# Edits to a minibinder against SarZ

The site on SarZ, a bacterial helix-turn-helix transcriptional regulator, posed a problem of mixed chemistry. Nonpolar side chains lay among hydroxyls, amides and charges of both signs, so a binder had to cover greasy surface without stranding polar groups away from water.

Target sequence: MAYEELKLEHQLCFKIYALHRELMAAYRPLLDELGVTYPQYITLLYLWEHEEATVGQLCNALGLDTGTVSPLLKRMEVNGLVAKRRLVSDERTVMVSLTERGKALEEEARSIPSHMASCLFGDDDETGARSLASVLDRTINHLIDARKQ

Starting binder, 73 residues: QEFSDDEFVRRYPDKRPEFLKLKRDFEEDYNELKRAYEDAKRKGSDEIFISFLEMEMASAKKQFREKRNELYQ

Backbone model:
């Protein structure tokens, strides 16, 4: 006899896992059209907002280490999406900025967030999107705080 | 129809310098990604980090094949 509290369909961890899988699958055709990977896309989202960032700022914003961010950025540079330069005031600091091609992708990407929201919640459910975002933010912060204890 | 790299060079000799540069650039990019991937696995890095590196490796291969195909059409 299985315990009710241990049934798979009742597990929050499994629901988050399933959501992640389905979310990545939904992004794939949209990002294929844009010509970028998902890690490149979230990097572009940050740079479209901030115009430029250090490698350290990208690591912090994206929750990734330098071992992942550095090769990601090099590939984006090779693909003509970003440019790297050392700051004149501090040659240890690498600044990452958008190229003209990287900037131009922003307009092409404008419909992606609303398309995804429609897939997740339907066309008329802005409240559902904000509610889920709020719960996710709070839950993530609780997990982060718990690890500090 | 796809050719091996050696067959491509033999069949399209006038495109050899461009193909060899494309292949060298791809190999440099891919090998750096592969080293980062293997390092992440050895360290027991976050599964998300590993999956992101896998996505970049797959993208690099796809991009190389697409650019190579453009050379011989």
């Amino acid at each position: 006899m299985a315990y009710e509290e241990l049934k798979l369909e009742h597990q929050l961890c499994f629901k988050i896992y399933a959501l992640h899988r389905e979310l990545m699958a939904a992004y794939r055709p949209l990002l294929d059209e844009l010509g970028v990977t998902y890690p490149q896309y979230i990097t572009l989202l940050y740079l479209w907002e901030h115009e430029e960032a250090t490698v350290g700022q990208l690591c912090n914003a994206l929750g990734l280490d330098t071992g992942t961010v550095s090769p990601l950025l090099k590939r984006m540079e090779v693909n003509g999406l970003v440019a790297k330069r050392r700051l004149v005031s501090d040659e240890r600091t690498v600044m990452v900025s958008l190229t003209e091609r990287g900037k131009a992708l922003e307009e092409e990407a404008r419909s992606i967030p609303s398309h995804m929201a429609s897939c997740l919640f339907g066309d008329d459910d802005e409240t559902g999107a904000r509610s889920l975002a709020s719960v996710l933010d709070r839950t993530i912060n609780h997990l982060i705080d718990a690890r500090k204890q | 129809q796809e050719f091996s790299d050696d067959e491509f060079v033999r069949r399209y000799p006038d495109k050899r310098p461009e193909f060899l540069k494309l292949k060298r650039d791809f190999e440099e990019d891919y090998n750096e990604l592969k080293r980062a991937y293997e390092d992440a696995k050895r360290k027991g890095s976050d599964e998300i980090f590993i999956s992101f590196l896998e996505m970049e490796m797959a993208s690099a291969k796809k991009q190389f094949r697409e650019k190579r195909n453009e050379l011989y059409q």

All structures and effects on binding came from prediction and are presumably reasonable guesses, not measurements.

## Around target Arg75

The starting design, which met the target through its helices 2 and 3, was the first running best. In P17G/S59G, binder Pro17 had made no lasting target contact, while Ser59 had hydrogen-bonded to target Arg75. The predicted effect was to weaken binding. Gly17 stayed clear of the target, and Gly59 only grazed Thr37 and Arg75. Lost hydrogen bonds or a looser helix may have contributed.

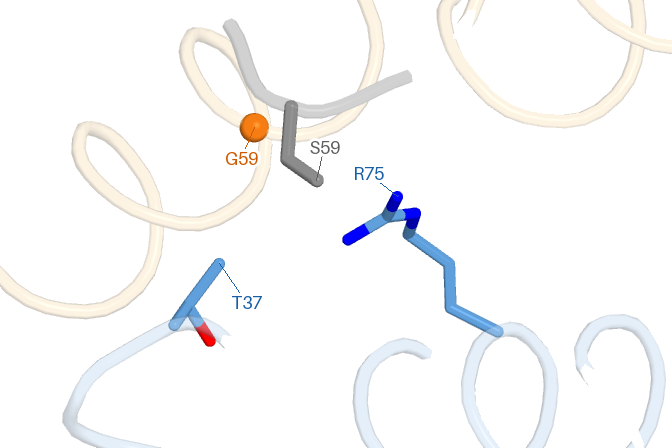
S59G beside target Thr37 and Arg75, with the old side chain gray, the new one orange and target residues blue. The close-ups each come from a single predicted structure, whose polar contacts are dashed; some don't hold up in repeat predictions, and the text doesn't count them.

I48L/S59G paired the same serine edit with one at binder Ile48, which had brushed target His20. This form was predicted to perform worse than the running best. Leu48 hardly reached His20 either, Gly59 again lacked the serine's bonds, and binder Ala36 left target Pro71. The shared edit was a possible cause, but was never tried alone.

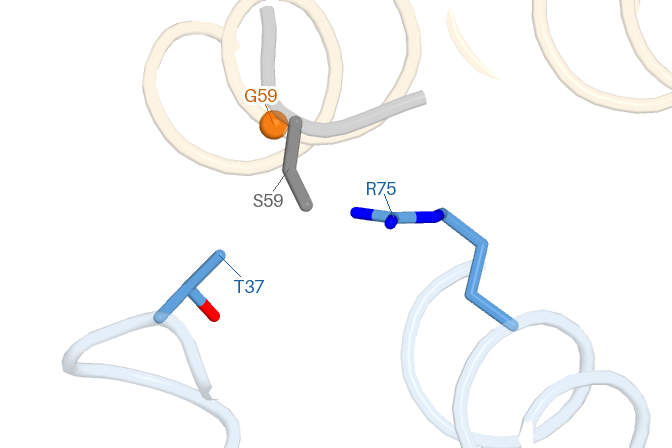
S59G with target Thr37 and Arg75.

## The middle of the interface

L33V/L53I/E56A changed binder Leu33, which had rested on target Pro71, Leu53, on Thr68, and Glu56. That glutamate had hydrogen-bonded to target Thr37 and Gln40, lain against Leu72 and formed a salt bridge with Arg75. With these edits, the complex was expected to be far less stable. No reliable binding arrangement emerged, plausibly because alanine could supply none of those polar bonds.

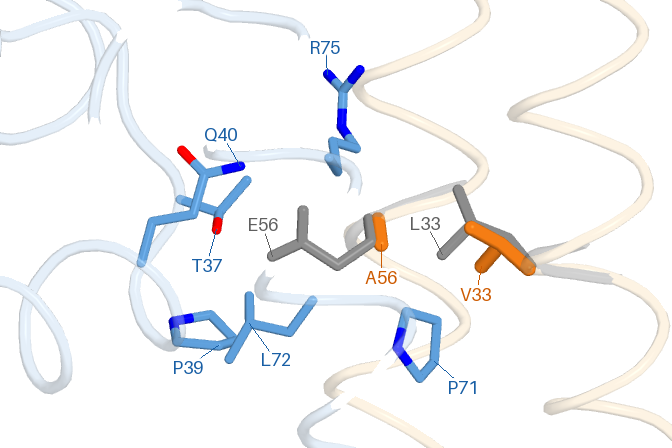
E56A and L33V overlaid on the earlier pose, near target Thr37, Gln40, Pro71 and Arg75.

L33F/F52E altered binder Leu33, on target Pro71, and Phe52, which had nestled among Tyr38, Pro39, Ile42 and Leu64. Predicted affinity fell. Phe33 reached both Pro71 and Arg75, but Glu52 retained only Pro39. A carboxylate was probably a poor substitute for a ring in this nonpolar patch.

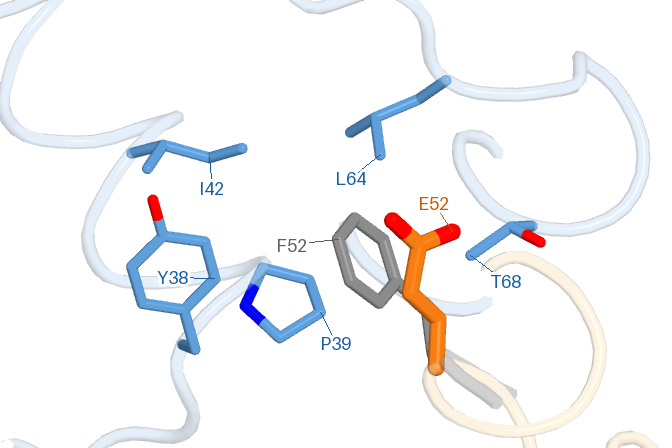
F52E among target Tyr38, Pro39, Ile42 and Leu64.

L53D/E56N replaced binder Leu53, on target Thr68, and Glu56, the partner of Thr37, Gln40 and Arg75. The modelled result was to weaken binding greatly, and the binder could not be placed with confidence. Asparagine was probably too short and neutral to replace glutamate, while Asp53 put charge where a leucine had packed.

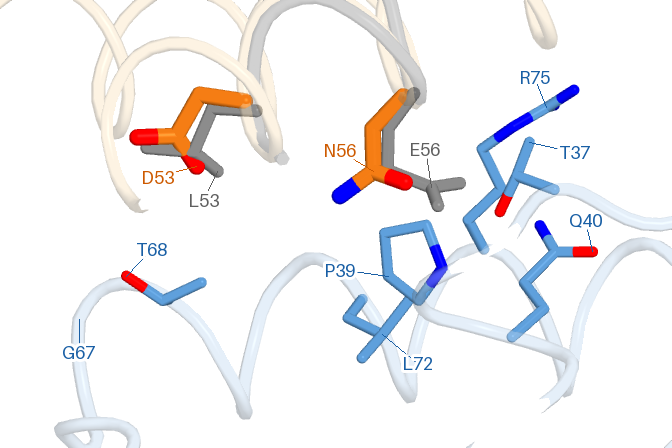
E56N and L53D overlaid on the earlier pose, near target Thr37, Gln40, Thr68 and Arg75.

E32M/E56Q neutralized binder Glu32 and Glu56, which had formed salt bridges with target Lys74 and Arg75, respectively. This mutant was predicted to perform far worse than the running best and found no dependable pose. Glutamine preserved the glutamate's length, hinting that charge mattered at position 56, although E32M could have contributed.

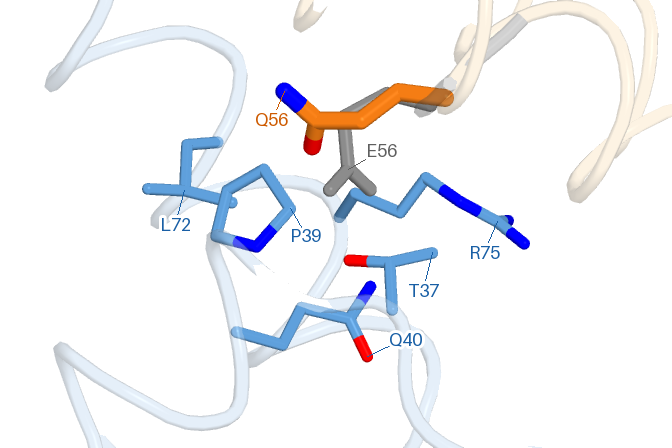
E56Q overlaid on the earlier pose, near target Thr37, Gln40 and Arg75.

## Along binder helix 3

F49D/S59G changed binder Phe49, which had covered target Gly63, Leu64 and Asp65, and Ser59, bonded to Arg75. With both edits, the complex was expected to be more stable. Asp49 hydrogen-bonded to target Thr68 and the Asp65 backbone, despite the nearby like charge, and binder Ile48 settled onto Leu64. Gly59 made only glancing contact. Since S59G had also appeared in two weaker predictions, the aspartate's bonds were the likelier source of the gain. Both edits were carried forward in the running best.

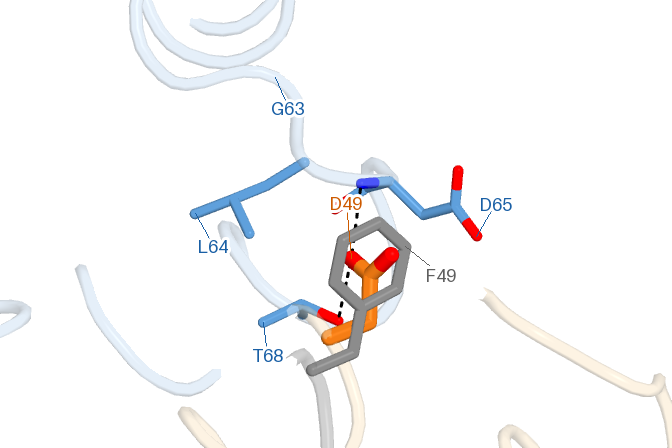
F49D with target Gly63, Leu64, Asp65 and Thr68.

A36G/E56K/A60L altered binder Ala36, which had grazed target Gly67 and Pro71, Glu56, paired with Arg75, and Ala60, which had skimmed that arginine. Predicted affinity fell steeply, with no trustworthy pose. Lysine presumably put repulsion in place of the salt bridge.

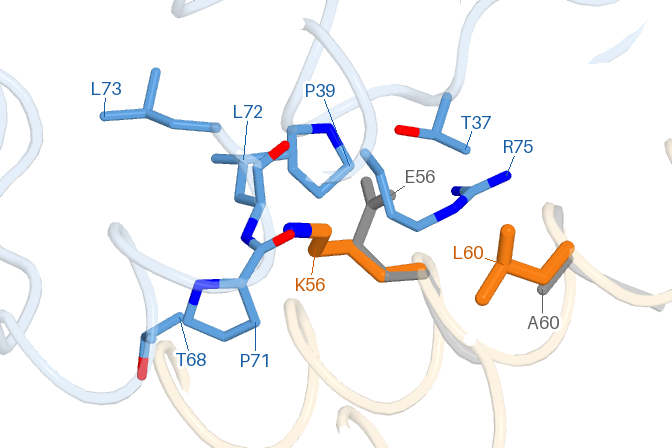
E56K and A60L overlaid on the earlier pose, near target Thr37, Leu72 and Arg75.

E56L/K62E replaced binder Glu56 and Lys62, which had formed salt bridges with target Arg75 and Asp32, respectively. The computed effect was to weaken binding sharply. Leu56 lay against target Pro39, Gln40 and Leu72 without polar bonds, and Glu62 lost touch with the target. Nonpolar packing apparently could not make up for the missing bonds.

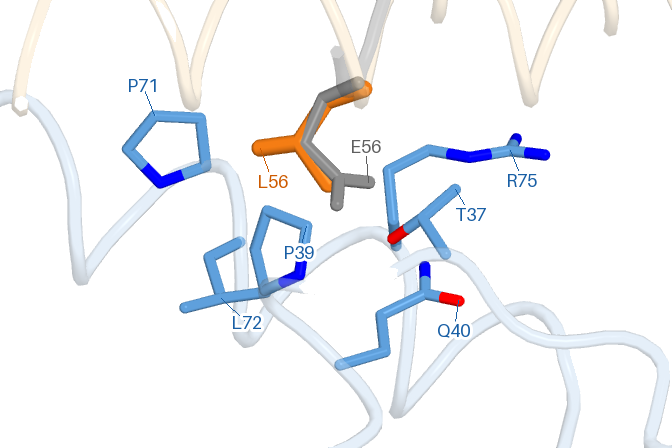
E56L among target Pro39, Gln40, Leu72 and Arg75.

L53Y/Q63H changed binder Leu53, on target Thr68, and Gln63, hydrogen-bonded to Arg75 and Asn79. This form was predicted to perform far worse than the running best. Tyr53 kept Thr68 and bonded to the target's Gly67 backbone, but His63 scarcely reached Asn79, and binder Ile48 and Asp49 left Leu64. The new bond probably did not offset these losses.

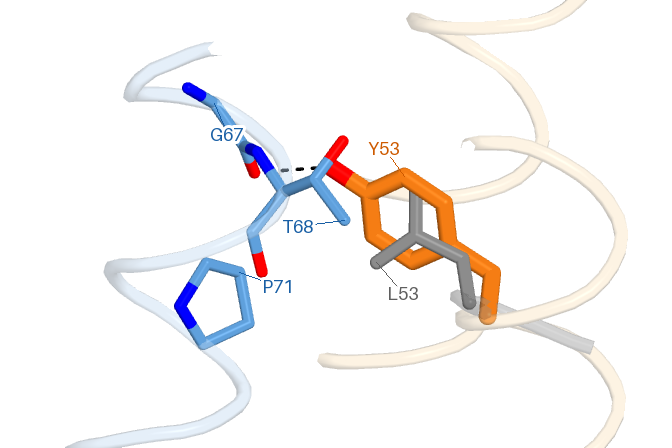
L53Y with target Gly67, Thr68 and Pro71.

F52P/K62H removed binder Phe52 from the nonpolar patch and Lys62 from its pairing with target Asp32. The complex was then expected to be much less stable. Pro52 touched target Pro39, Leu64 and Thr68 but missed Tyr38 and Ile42, and His62 made no lasting contact. Proline likely underfilled the patch and strained the helix.

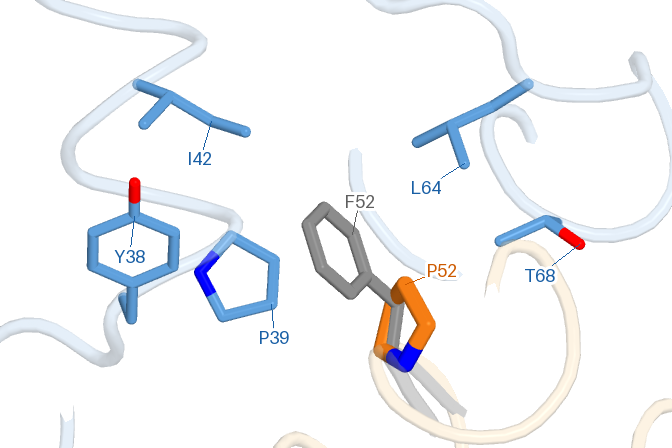
F52P among target Tyr38, Pro39, Ile42, Leu64 and Thr68.

L33R/I48V altered binder Leu33, by then only brushing target Pro71 and Arg75, and Ile48, which had leaned on Leu64. Predicted affinity dropped. Arg33 lay against the like-charged Arg75, and the shorter Val48 hardly reached Leu64. Repulsion and thinner packing were both plausible causes.

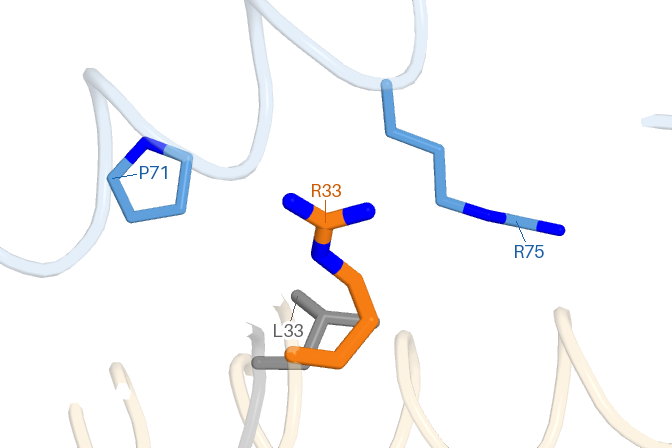
L33R beside target Pro71 and Arg75.

F52L/L53Y/M55W changed binder Phe52, in the nonpolar patch, Leu53, on target Thr68, and Met55, on Tyr38 and Pro39. The predicted effect was to weaken binding severely. No credible pose remained to explain why, though the redistributed bulk may have fitted poorly.

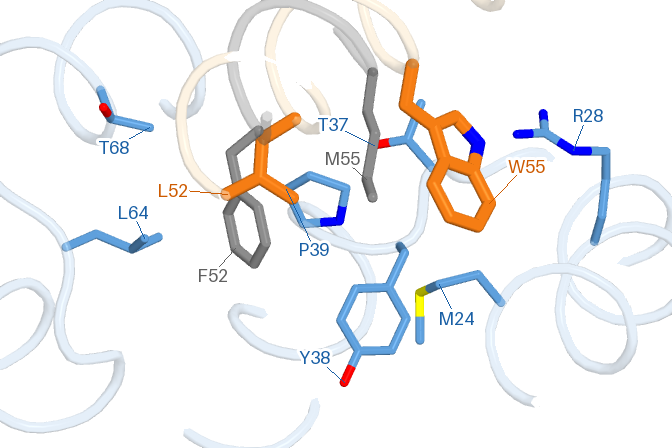
M55W and F52L near target Met24, Tyr38, Pro39 and Leu64.

## Helix 2, the loop and the adjoining face of helix 3

D29M/E32L/S45K replaced binder Asp29 and Glu32, salt-bridged to target Arg75 and Lys74, respectively, and loop residue Ser45, which had grazed Asp65. This mutant was predicted to perform better than the running best. Met29 lay across target Lys74, Arg75 and Val78, binder Leu32 and Leu33 covered Pro71, and Lys45 formed a salt bridge with Asp65. The close approach of binder Asp49 to Asp65's charge also disappeared. Nonpolar cover and better charge pairing may both have helped, though no edit was isolated. All three joined the running best.

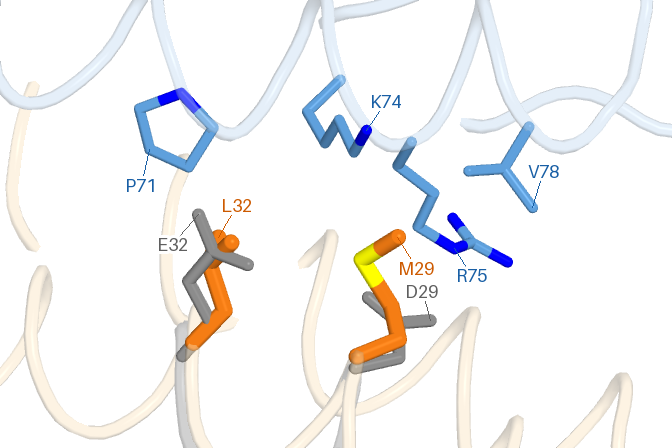
D29M and E32L with target Pro71, Lys74, Arg75 and Val78.

L33A/L53F/E56S changed binder Leu33, on target Pro71, Leu53, on Thr68, and Glu56, bonded to Thr37, Gln40 and Arg75. With these edits, the complex was expected to be far less stable, and its geometry was left uncertain. Serine probably lacked the reach and charge needed at position 56.

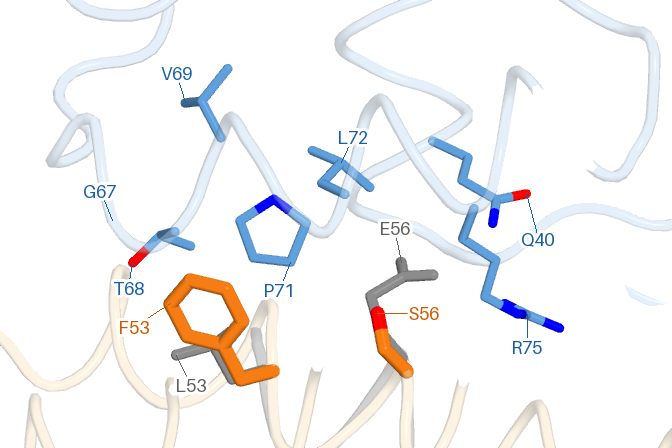
E56S and L53F overlaid on the earlier pose, near target Gln40, Thr68, Leu72 and Arg75.

M29Y/D49E/F52Y enlarged binder Met29, on target Lys74, Arg75 and Val78, Asp49, bonded to Asp65 and Thr68, and Phe52, in the nonpolar patch. Predicted affinity fell sharply. Tyr29 bonded to the target's Pro71 backbone but left Lys74 and Val78. Glu49 kept the hydrogen bonds but approached Asp65's charge, and Tyr52 lost Ile42. Binder Leu33 and Ala36 came off Pro71, suggesting that the added bulk disturbed the fit.

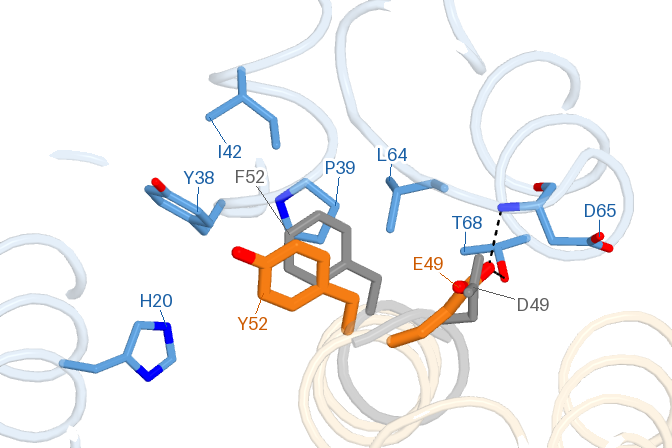
D49E and F52Y with target Tyr38, Ile42, Asp65 and Thr68.

M29Y/L33V/K62V made the same Met29 edit and altered binder Leu33, on target Pro71, and Lys62, by then only brushing Asp32. The modelled effect was to weaken binding greatly. Tyr29 again left Lys74 and Val78, Val33 scarcely reached Pro71, and Val62 met target Arg28. Arg75 gained a salt bridge with binder Asp25 but lost the one with Glu56, perhaps a costly exchange.

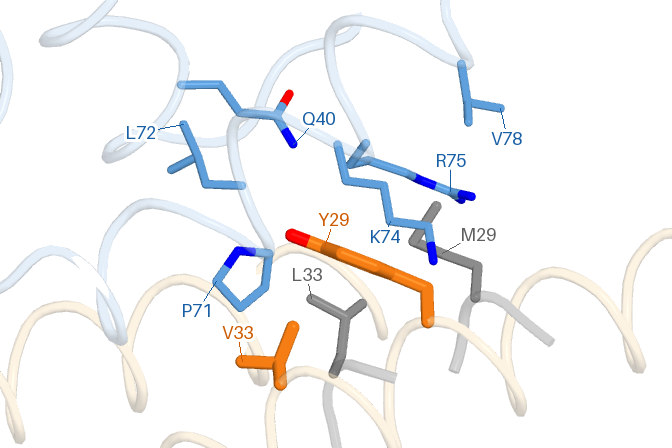
M29Y and L33V with target Pro71, Lys74, Arg75 and Val78.

L33I/F52E/K62D changed binder Leu33, on target Pro71, Phe52, in the nonpolar patch, and Lys62, near Asp32. This form was predicted to perform far worse than the running best, with no reliable placement. Glutamate presumably suited the patch poorly again, and Asp62 may have repelled Asp32.

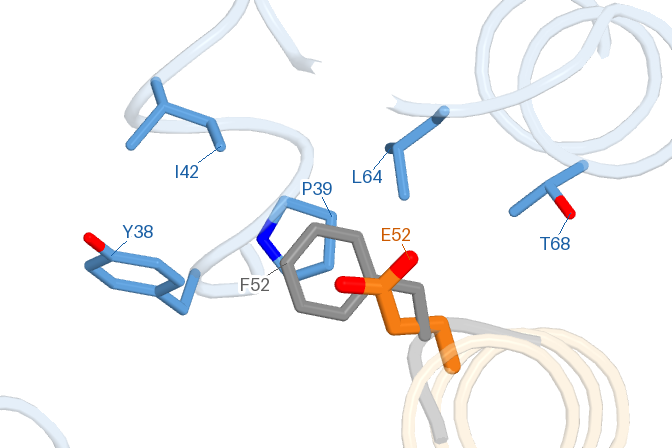
F52E among target Tyr38, Pro39, Ile42 and Leu64.

I48M/D49H/E56K replaced binder Ile48, on target Leu64, Asp49, bonded to Asp65 and Thr68, and Glu56, paired with Arg75. The resulting complex was expected to be much less stable. No convincing pose was found, consistent with an unfavorable positive charge beside Arg75.

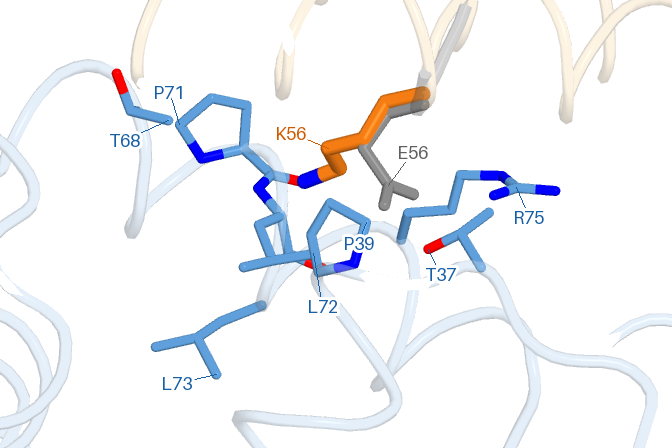
E56K overlaid on the earlier pose, near target Thr37, Leu72 and Arg75.

## What SarZ asks of a binder

The best design overall carried D29M/E32L/S45K/F49D/S59G. It was predicted to bind far better than the start, through a confidently modelled interface.

Final binder: QEFSDDEFVRRYPDKRPEFLKLKRDFEEMYNLLKRAYEDAKRKGKDEIDISFLEMEMAGAKKQFREKRNELYQ

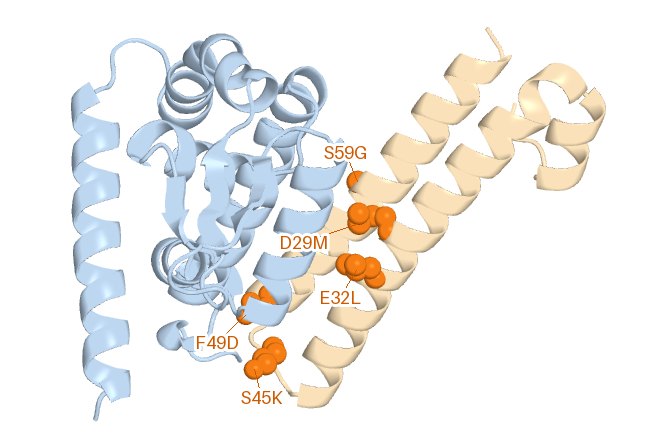
The final complex, with the target pale blue, the binder pale orange and side chains differing from the start as orange spheres.

The predictions favored a polar center flanked by nonpolar packing. Binder Glu56 linked target Thr37, Gln40 and Arg75, and every mutant replacing it fared far worse, although always with other edits present. Binder Gln63 added hydrogen bonds to Arg75 and Asn79. Phenylalanine at position 52 suited the patch formed by target Tyr38, Pro39, Ile42 and Leu64, supported by binder Ile48, Leu53 and Met55.

At one edge, the favored design placed a short hydrogen-bond acceptor, Asp49, by target Thr68 and the Asp65 backbone, with Lys45 pairing with the Asp65 side chain. At the other, binder Met29, Leu32, Leu33 and Ala36 gave aliphatic cover to the stretch from target Pro71 to Val78.

The predictions argued against removing the carboxylate at binder position 56, bringing positive charge near target Arg75, placing charge or proline at position 52, and using aromatic rings at positions 29 or 53. Because the edits came in groups, each preference remained an inference.